Substitutions in a minibinder against a DsrE/DsrF/TusD family protein

The target is a DsrE/DsrF/TusD sulfur relay family protein from Undibacterium umbellatum.

Target sequence: MNALFILNAAPYGSELTYNGLRLAAALAKRQHNHVRVYLMGDAVNTANAHQKQLANHANLLPLLQELMGDVSGQVAACGSCMDVRGLQAEDMLGGIHRGTLEELADWSEWADKFMVF

Starting binder sequence: MSDDEEDREILAAALEDRDLRRLMRILAMDPNLSDEEAAKQFRRFYRIWKRKKERKKKKKEKKS

Predicted complex (target, then binder):
Amino acid sequence: MNALFILNAAPYGSELTYNGLRLAAALAKRQHNHVRVYLMGDAVNTANAHQKQLANHANLLPLLQELMGDVSGQVAACGSCMDVRGLQAEDMLGGIHRGTLEELADWSEWADKFMVF
Amino acid sequence: MSDDEEDREILAAALEDRDLRRLMRILAMDPNLSDEEAAKQFRRFYRIWKRKKERKKKKKEKKS
């Protein structure tokens, strides 16, 4: 199954992006599944490589890293969403590329199902 | 199909499908898109969604 996860919610203060990443990671581990993740809005902050890991606080960066190890992963971050938040490519976790609405449309065509968080 | 007819179909689809509705809301709230640009994207993603629904319908008909 080709699955697209479109994540929009902020990575902290809401469980939506966390739940989307957990489901994506779980699906990516099953045979014959191909998973792609497209980060939009405040969810682009999930891929900031400069996030500080604090004791007893959730940090979604390790979960995103685990996902990318499993899928040889196709993870993109909306370029305009990065720009308005002051995020450059150098700030992002390695292997994540700057995406466009054209790429989102292409990935939506590729997917058997897309899910929005 | 006229734009008015397609817009009514889009509204009906958004009532039926939670993920399509959520994507349209994301596009509508995007400060970098004008209302006209957002409407173009609504129609674009609606057409993608509709093709997938038709593909699923064909698979069900083959199984029945």

All structures and binding outcomes here are computational predictions, and none has been measured.

The first mutant combines N32G, K52M and K56E, which together are predicted to help binding. In the binder's third helix, K52 hydrogen bonds to the backbone of target S108, E109 and A111. M52 instead lies against target A111, D112, K113 and F114, while binder R55 takes up a bond to the A111 backbone. A flexible, nonpolar side chain plausibly suits the surface beside the target's F114 ring. In the binder loop, G32 gives up a faint contact with target S80 and V84, and position 56 has no lasting contact either way. The credit cannot be divided, and all three substitutions pass into the current lead.

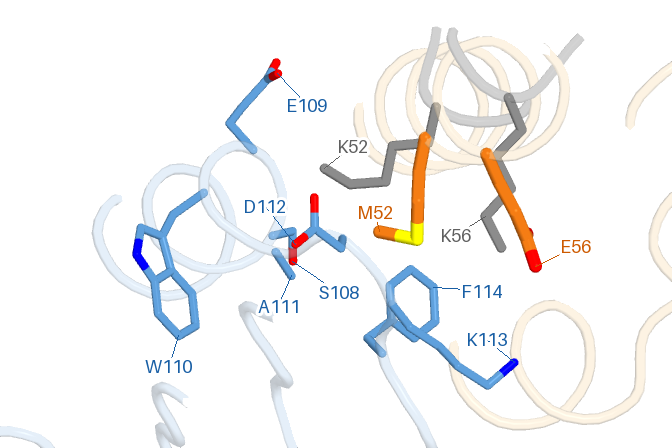
K52M and K56E with target S108 through F114, showing old side chains in gray, new ones in orange and target residues in blue. The close-ups each come from a single predicted structure, whose polar contacts are dashed; some don't hold up in repeat predictions, and the text doesn't count them.

For I26K with F45M, the computed verdict is strongly destabilizing for binding. In the current lead, I26 in the second helix rests on target N8 and M40, and F45 in the third covers target L104, A105 and S108. The mutant cannot be placed reliably on the target. A charge beside target M40, the loss of the aromatic ring, or both could be responsible.

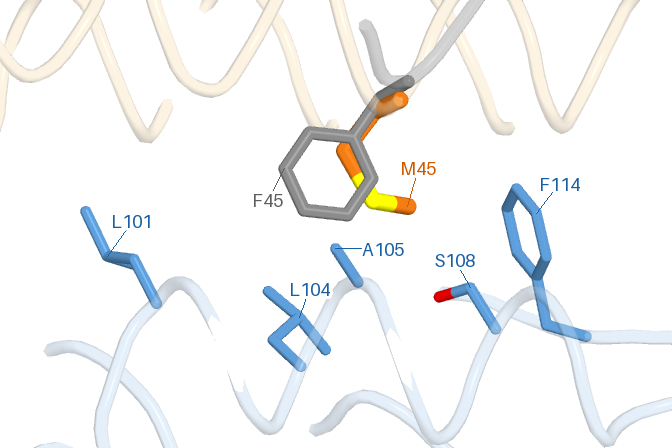
F45M with target L101, L104, A105, S108 and F114.

Against the current lead, L20F with K59R is predicted to bind more strongly. Binder position 20 only grazes target F114 before and after, and R59 reduces a salt bridge with target D112 to a marginal contact, so neither site explains the gain. Elsewhere, binder L23 gains packing on target I6 and binder R55 forms a salt bridge with target E109, suggesting an indirect effect. Both substitutions are kept.

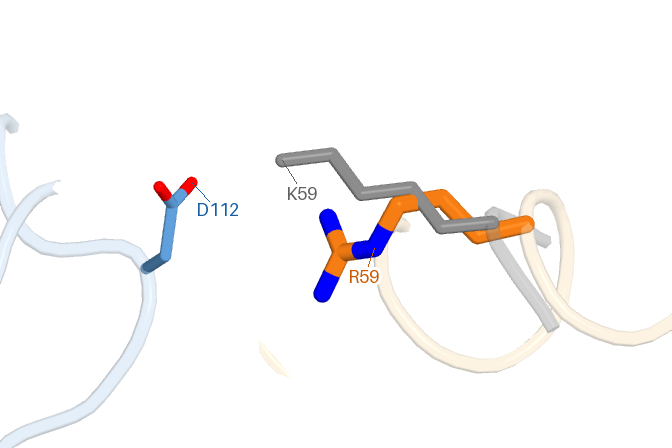
K59R with target D112.

Introduced into the current lead, D19N and R51K are a neutral change for predicted binding. Like the similarly shaped aspartate, N19 in the second helix sits against target F114 and M115 and hydrogen bonds to the V116 backbone. Binder positions 51 and 55 both lose their salt bridges to target E109. Either those bridges matter little here or N19 offsets their loss. The pair is not adopted.

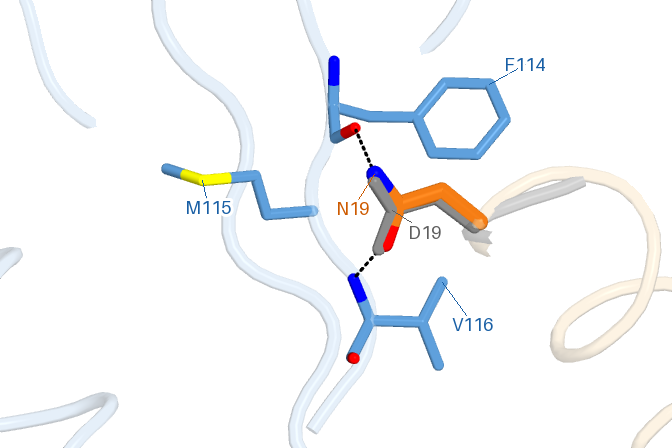
D19N with target F114, M115 and V116.

With D19N, R22K and M29R, the binder is predicted to grip the target better. N19 now hydrogen bonds to the backbone of both F114 and V116 in a target strand. An amide can donate as well as accept hydrogen bonds, which may suit exposed strand backbone, although the extra bond is absent from the previous mutant. Binder K22 still touches target V116 but lacks arginine's bond to its backbone, and position 29 makes no stable contact. Binder W49 leaves target F114, and binder R55 loses its bridge to target E109. The trio becomes the current lead, with no single substitution shown to be the cause.

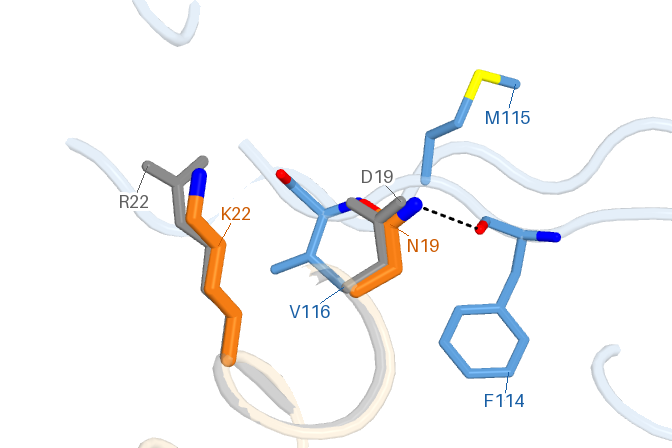
D19N and R22K with target F114, M115 and V116.

Computed against the current lead, L27Y with F45Y is strongly negative for binding. Binder L27 lightly brushes target M40 and L101, while binder F45 lies on the target helix at L104, A105 and S108. No dependable bound arrangement emerges for the mutant. These largely nonpolar sites may lack room for tyrosine or a partner for its hydroxyl.

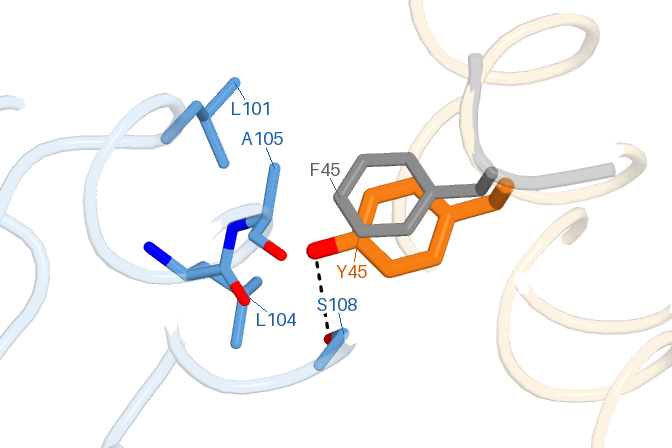
F45Y with target L101, L104, A105 and S108.

Next come R25D and Q41F, which are predicted to hurt binding. In the third helix, F41 extends the glutamine's contact with target L101 to E102. Binder L27 also settles on target L101, binder R44 pairs with target D106, and binder W49 returns to target F114. These added contacts do not explain the decline. Binder position 25 has no steady partner, though reversing its charge could act at a distance.

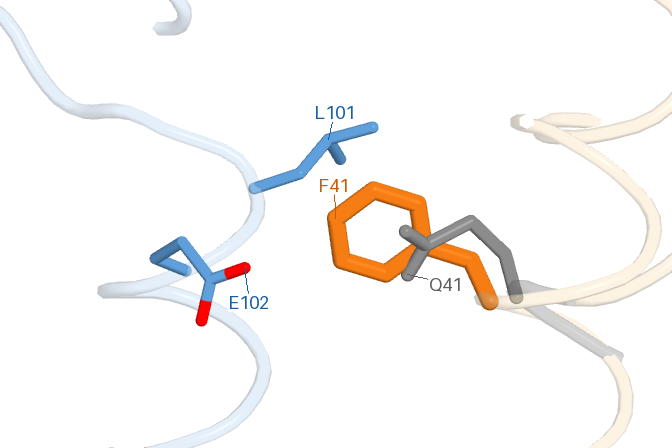
Q41F with target L101 and E102.

The predicted verdict on F20M with R44K is sharply destabilizing for binding. Binder position 20 still only skims target F114. K44 stays against target A105 but loses arginine's salt bridge to target E102, perhaps because lysine is shorter and lacks the broad guanidinium group. Binder L23 also leaves target I6, and new packing by binder L27 and W49 does not compensate. Preserving a charge need not preserve its interaction.

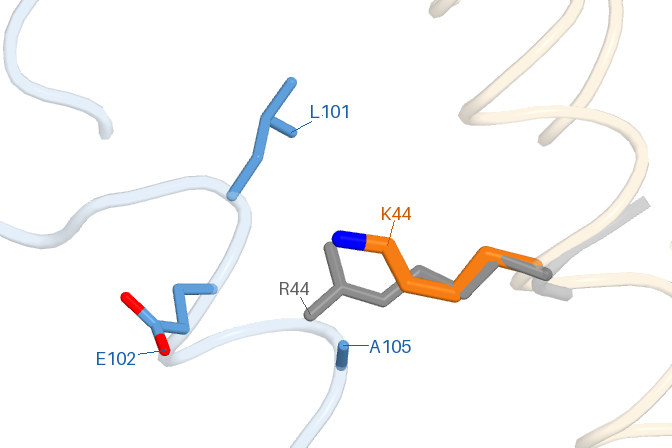
R44K with target L101, E102 and A105.

Compared with the current lead, E6L with L27I gives weaker modelled binding. Position 6, in the binder's first helix, has no regular contact in either form. I27 loses leucine's light touch on target M40 and L101, while binder W49 gains contact with target F114. The beta-branched isoleucine may fit the second helix less well, but an effect of E6L cannot be excluded.

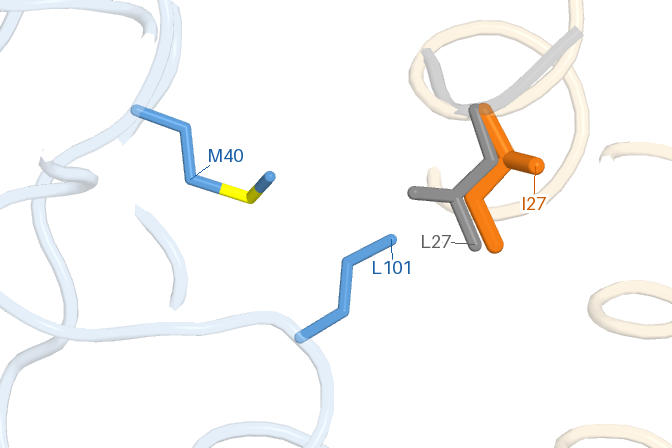
L27I with target M40 and L101.

Introduced together, F20D, L27F and R55N are a major setback for predicted binding. The mutant's placement is uncertain, so only the old contacts offer clues. D20 would put a charge near target F114, F27 would add bulk near target M40 and L101, and N55 is probably too short to reproduce arginine's hydrogen bonds to the backbone of target E109 and A111.

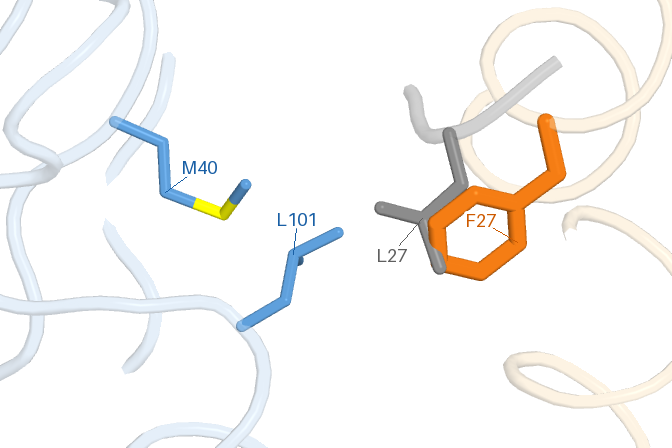
L27F laid onto the earlier design's pose, with target M40 and L101.

With F45L and E61K, the binder is expected to hold the target far less well, and no convincing complex is found. Binder E61 has no persistent target contact, so suspicion falls on position 45. Leucine remains hydrophobic but may not cover target L104, A105 and S108 as a flat ring does. Methionine, tyrosine and leucine here have each accompanied a large predicted loss, always alongside another substitution.

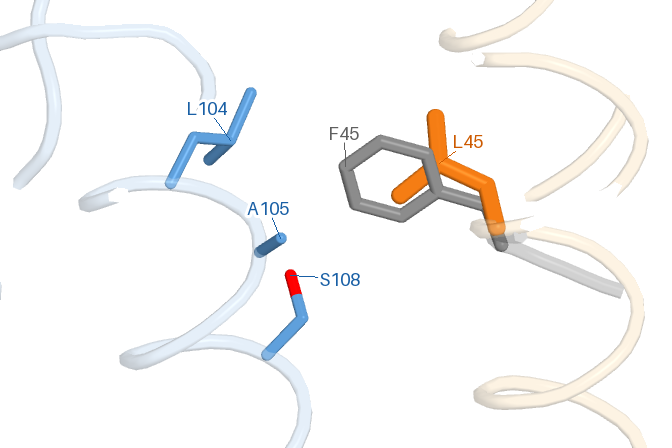
F45L with target L104, A105 and S108.

The computed outcome for L27I, Q41F and R51K is negative for binding relative to the current lead. F41 again spans target L101 and E102, with binder R44 reaching target D106 and binder W49 meeting target F114. However, I27 withdraws from target M40 and L101, and K51 drops the salt bridge to target E109. Those losses may outweigh whatever the new contacts offer.

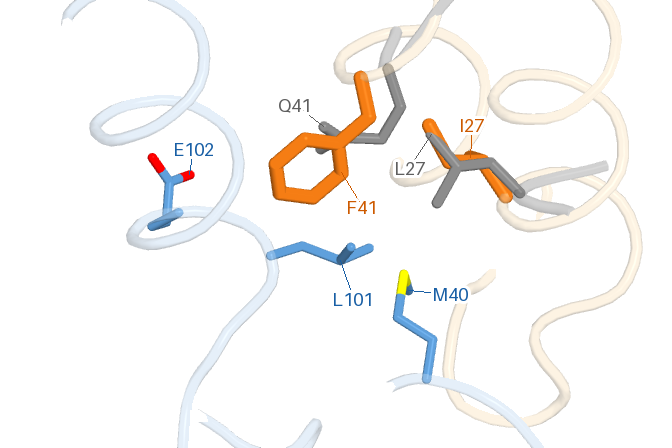
Q41F and L27I with target M40, L101 and E102.

A related mutant carries L11R, L27I and Q41F, which neither help nor hurt predicted binding. Binder positions 27 and 41 behave as in the previous mutant, and position 11 makes no consistent contact before or after. This time binder R51 is retained, which suggests that its bridge to target E109 is useful, although L11R also separates the two mutants. The current lead stays.

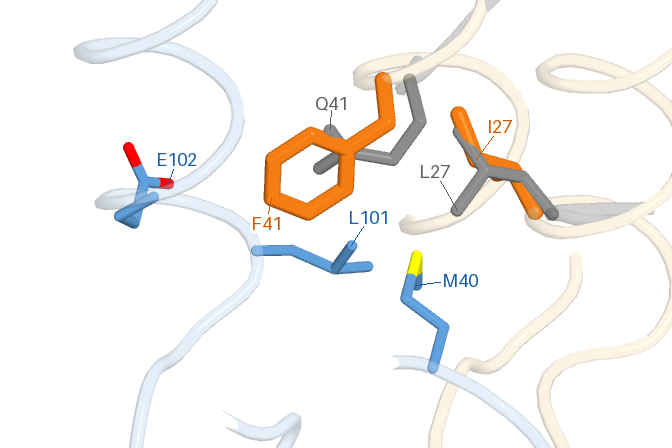
Q41F and L27I with target M40, L101 and E102.

For N19W with I48H, the modelled verdict is severely destabilizing for binding, and the mutant has no trustworthy position on the target. Tryptophan is unlikely to reproduce the small amide's hydrogen bonds to the backbone of target F114 and V116. Binder I48 nestles against target A105, S108 and E109, where a polar histidine ring may fit poorly. Either substitution could account for the loss.

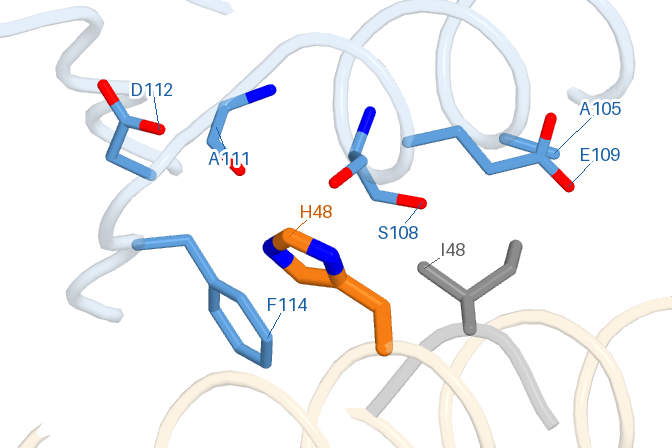
I48H with target A105, S108, E109, A111, D112 and F114.

Set against the current lead, Q41F, R51K and K62E give weaker predicted binding. F41 touches target L101 and E102, accompanied by the same extra contacts from binder L27, R44 and W49 as at its first appearance. K51 once more fails to hold target E109, and position 62, near the binder's end, has no steady partner. The lost bridge is again a plausible cost, and no mutant containing F41 has improved on the current lead.

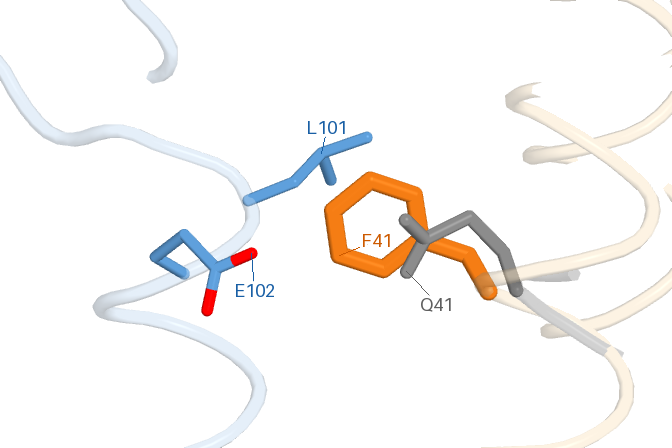
Q41F with target L101 and E102.

Brought into this binder, L23E, I48V and R51K are a large setback for computed binding, leaving the bound arrangement unresolved. Binder L23 lies against target I6 and F114, a hydrophobic patch where burying glutamate is probably costly. Valine also trims a carbon from the side chain facing target A105 and S108, and lysine at binder position 51 has repeatedly missed target E109.

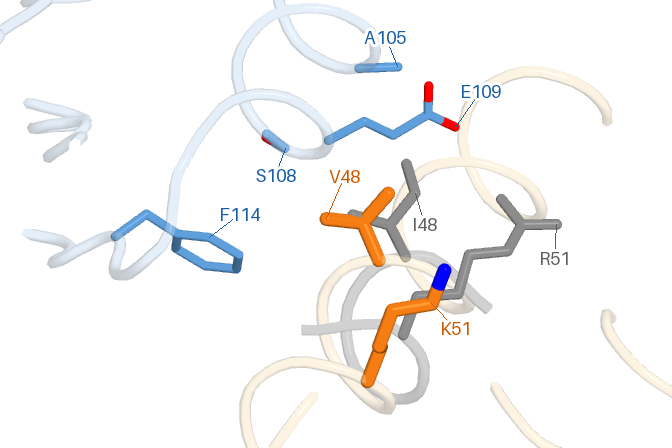
I48V and R51K with target A105, S108, E109 and F114.

With I26M, R44K and I48A, the binder is predicted to grip the target much worse. No reliable complex is available to inspect, but all three positions touch the target in the current lead. Alanine would remove most of the packing on target A105, S108 and E109, lysine may again miss target E102, and methionine changes the shape presented to target N8 and M40. Their separate costs are unknown.

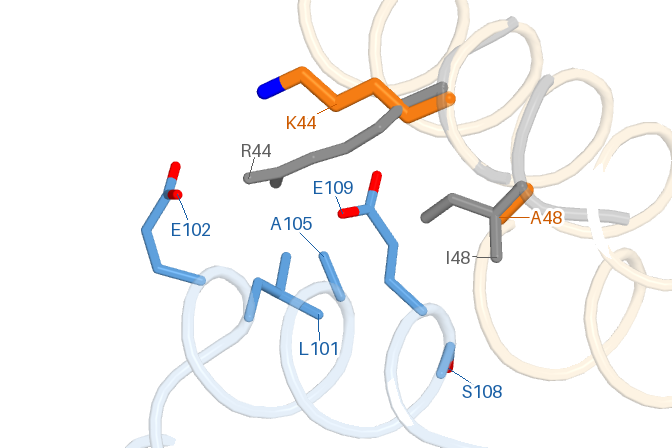
R44K and I48A laid onto the earlier design's pose, with target L101, E102, A105, S108 and E109.

Computed against the current lead, the combination of R51K, M52H and R55Q is heavily negative for binding. H52 hydrogen bonds to the backbone of target S108 and A111 and still meets D112 and F114, but lacks methionine's packing on A111 and K113. Binder K51 and Q55 both disengage, giving up the salt bridge to target E109 and the backbone bonds to E109 and A111. The histidine's new bonds apparently cannot make up for these losses.

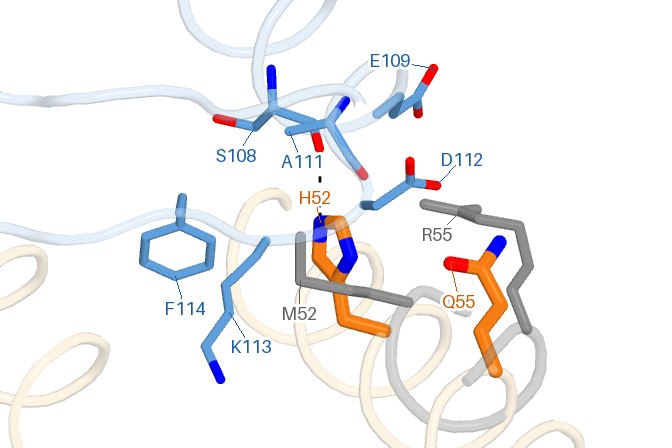
M52H and R55Q with target S108, E109, A111, D112, K113 and F114.

Another mutant combines F20Y, L23A and R51F, which greatly hurt predicted binding and leave its placement in doubt. Alanine is probably too small to reach target I6 and F114 as binder L23 does, and F51 has no charge to pair with target E109. Binder F20 makes only glancing contact with target F114, so the effect of adding a hydroxyl is unclear.

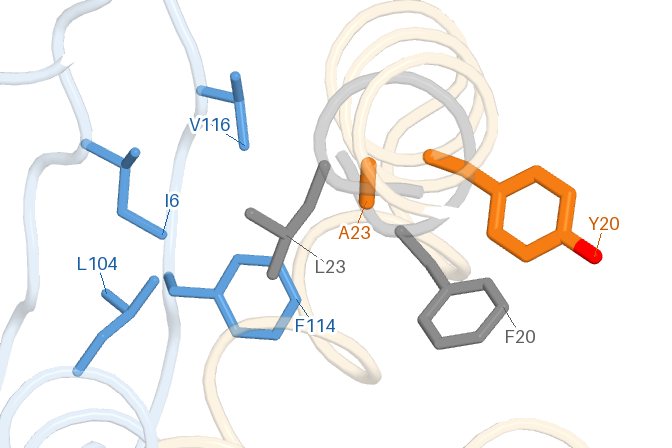
L23A and F20Y laid onto the earlier design's pose, with target I6, L104, F114 and V116.

The best design overall is the fifth mutant, which carries D19N, L20F, R22K, M29R, N32G, K52M, K56E and K59R. It is predicted to bind far better than the starting binder, and its interface is modelled with confidence.

Final binder sequence: MSDDEEDREILAAALEDRNFRKLMRILARDPGLSDEEAAKQFRRFYRIWKRMKEREKKRKEKKS

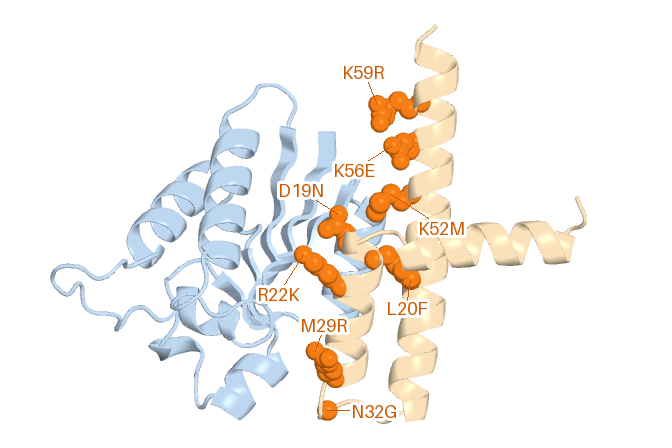
The whole final complex, with the target in pale blue, the binder in pale orange and the side chains that differ from the start as orange spheres.

Against this target, the predictions favor a closely fitted hydrophobic center supplied by the binder's second and third helices. Binder L23 covers target I6 and F114, binder I26 meets target N8 and M40, and binder F45 and I48 lie along the target helix between L104 and E109. Binder L33 and Q41 rest on target L101, and a flexible, nonpolar methionine at binder position 52 extends the packing across target A111 through F114.

Around that center, the predictions favor polar side chains of the right reach. In the binder, these are asparagine at 19 for the backbone of target F114 and V116, lysine at 22 lying against target V116, and arginines at 44 for target E102, at 51 for target E109 and at 55 for the backbone of target E109 and A111.

The predictions disfavor adding charge or polarity to the center, shrinking its side chains, replacing binder F45, putting an aromatic ring at binder position 27, and exchanging the salt-bridging arginines for lysine. Extra contacts, such as those accompanying Q41F, do not by themselves mean better predicted binding. Because every mutant carries several substitutions, each preference for a single position remains an inference.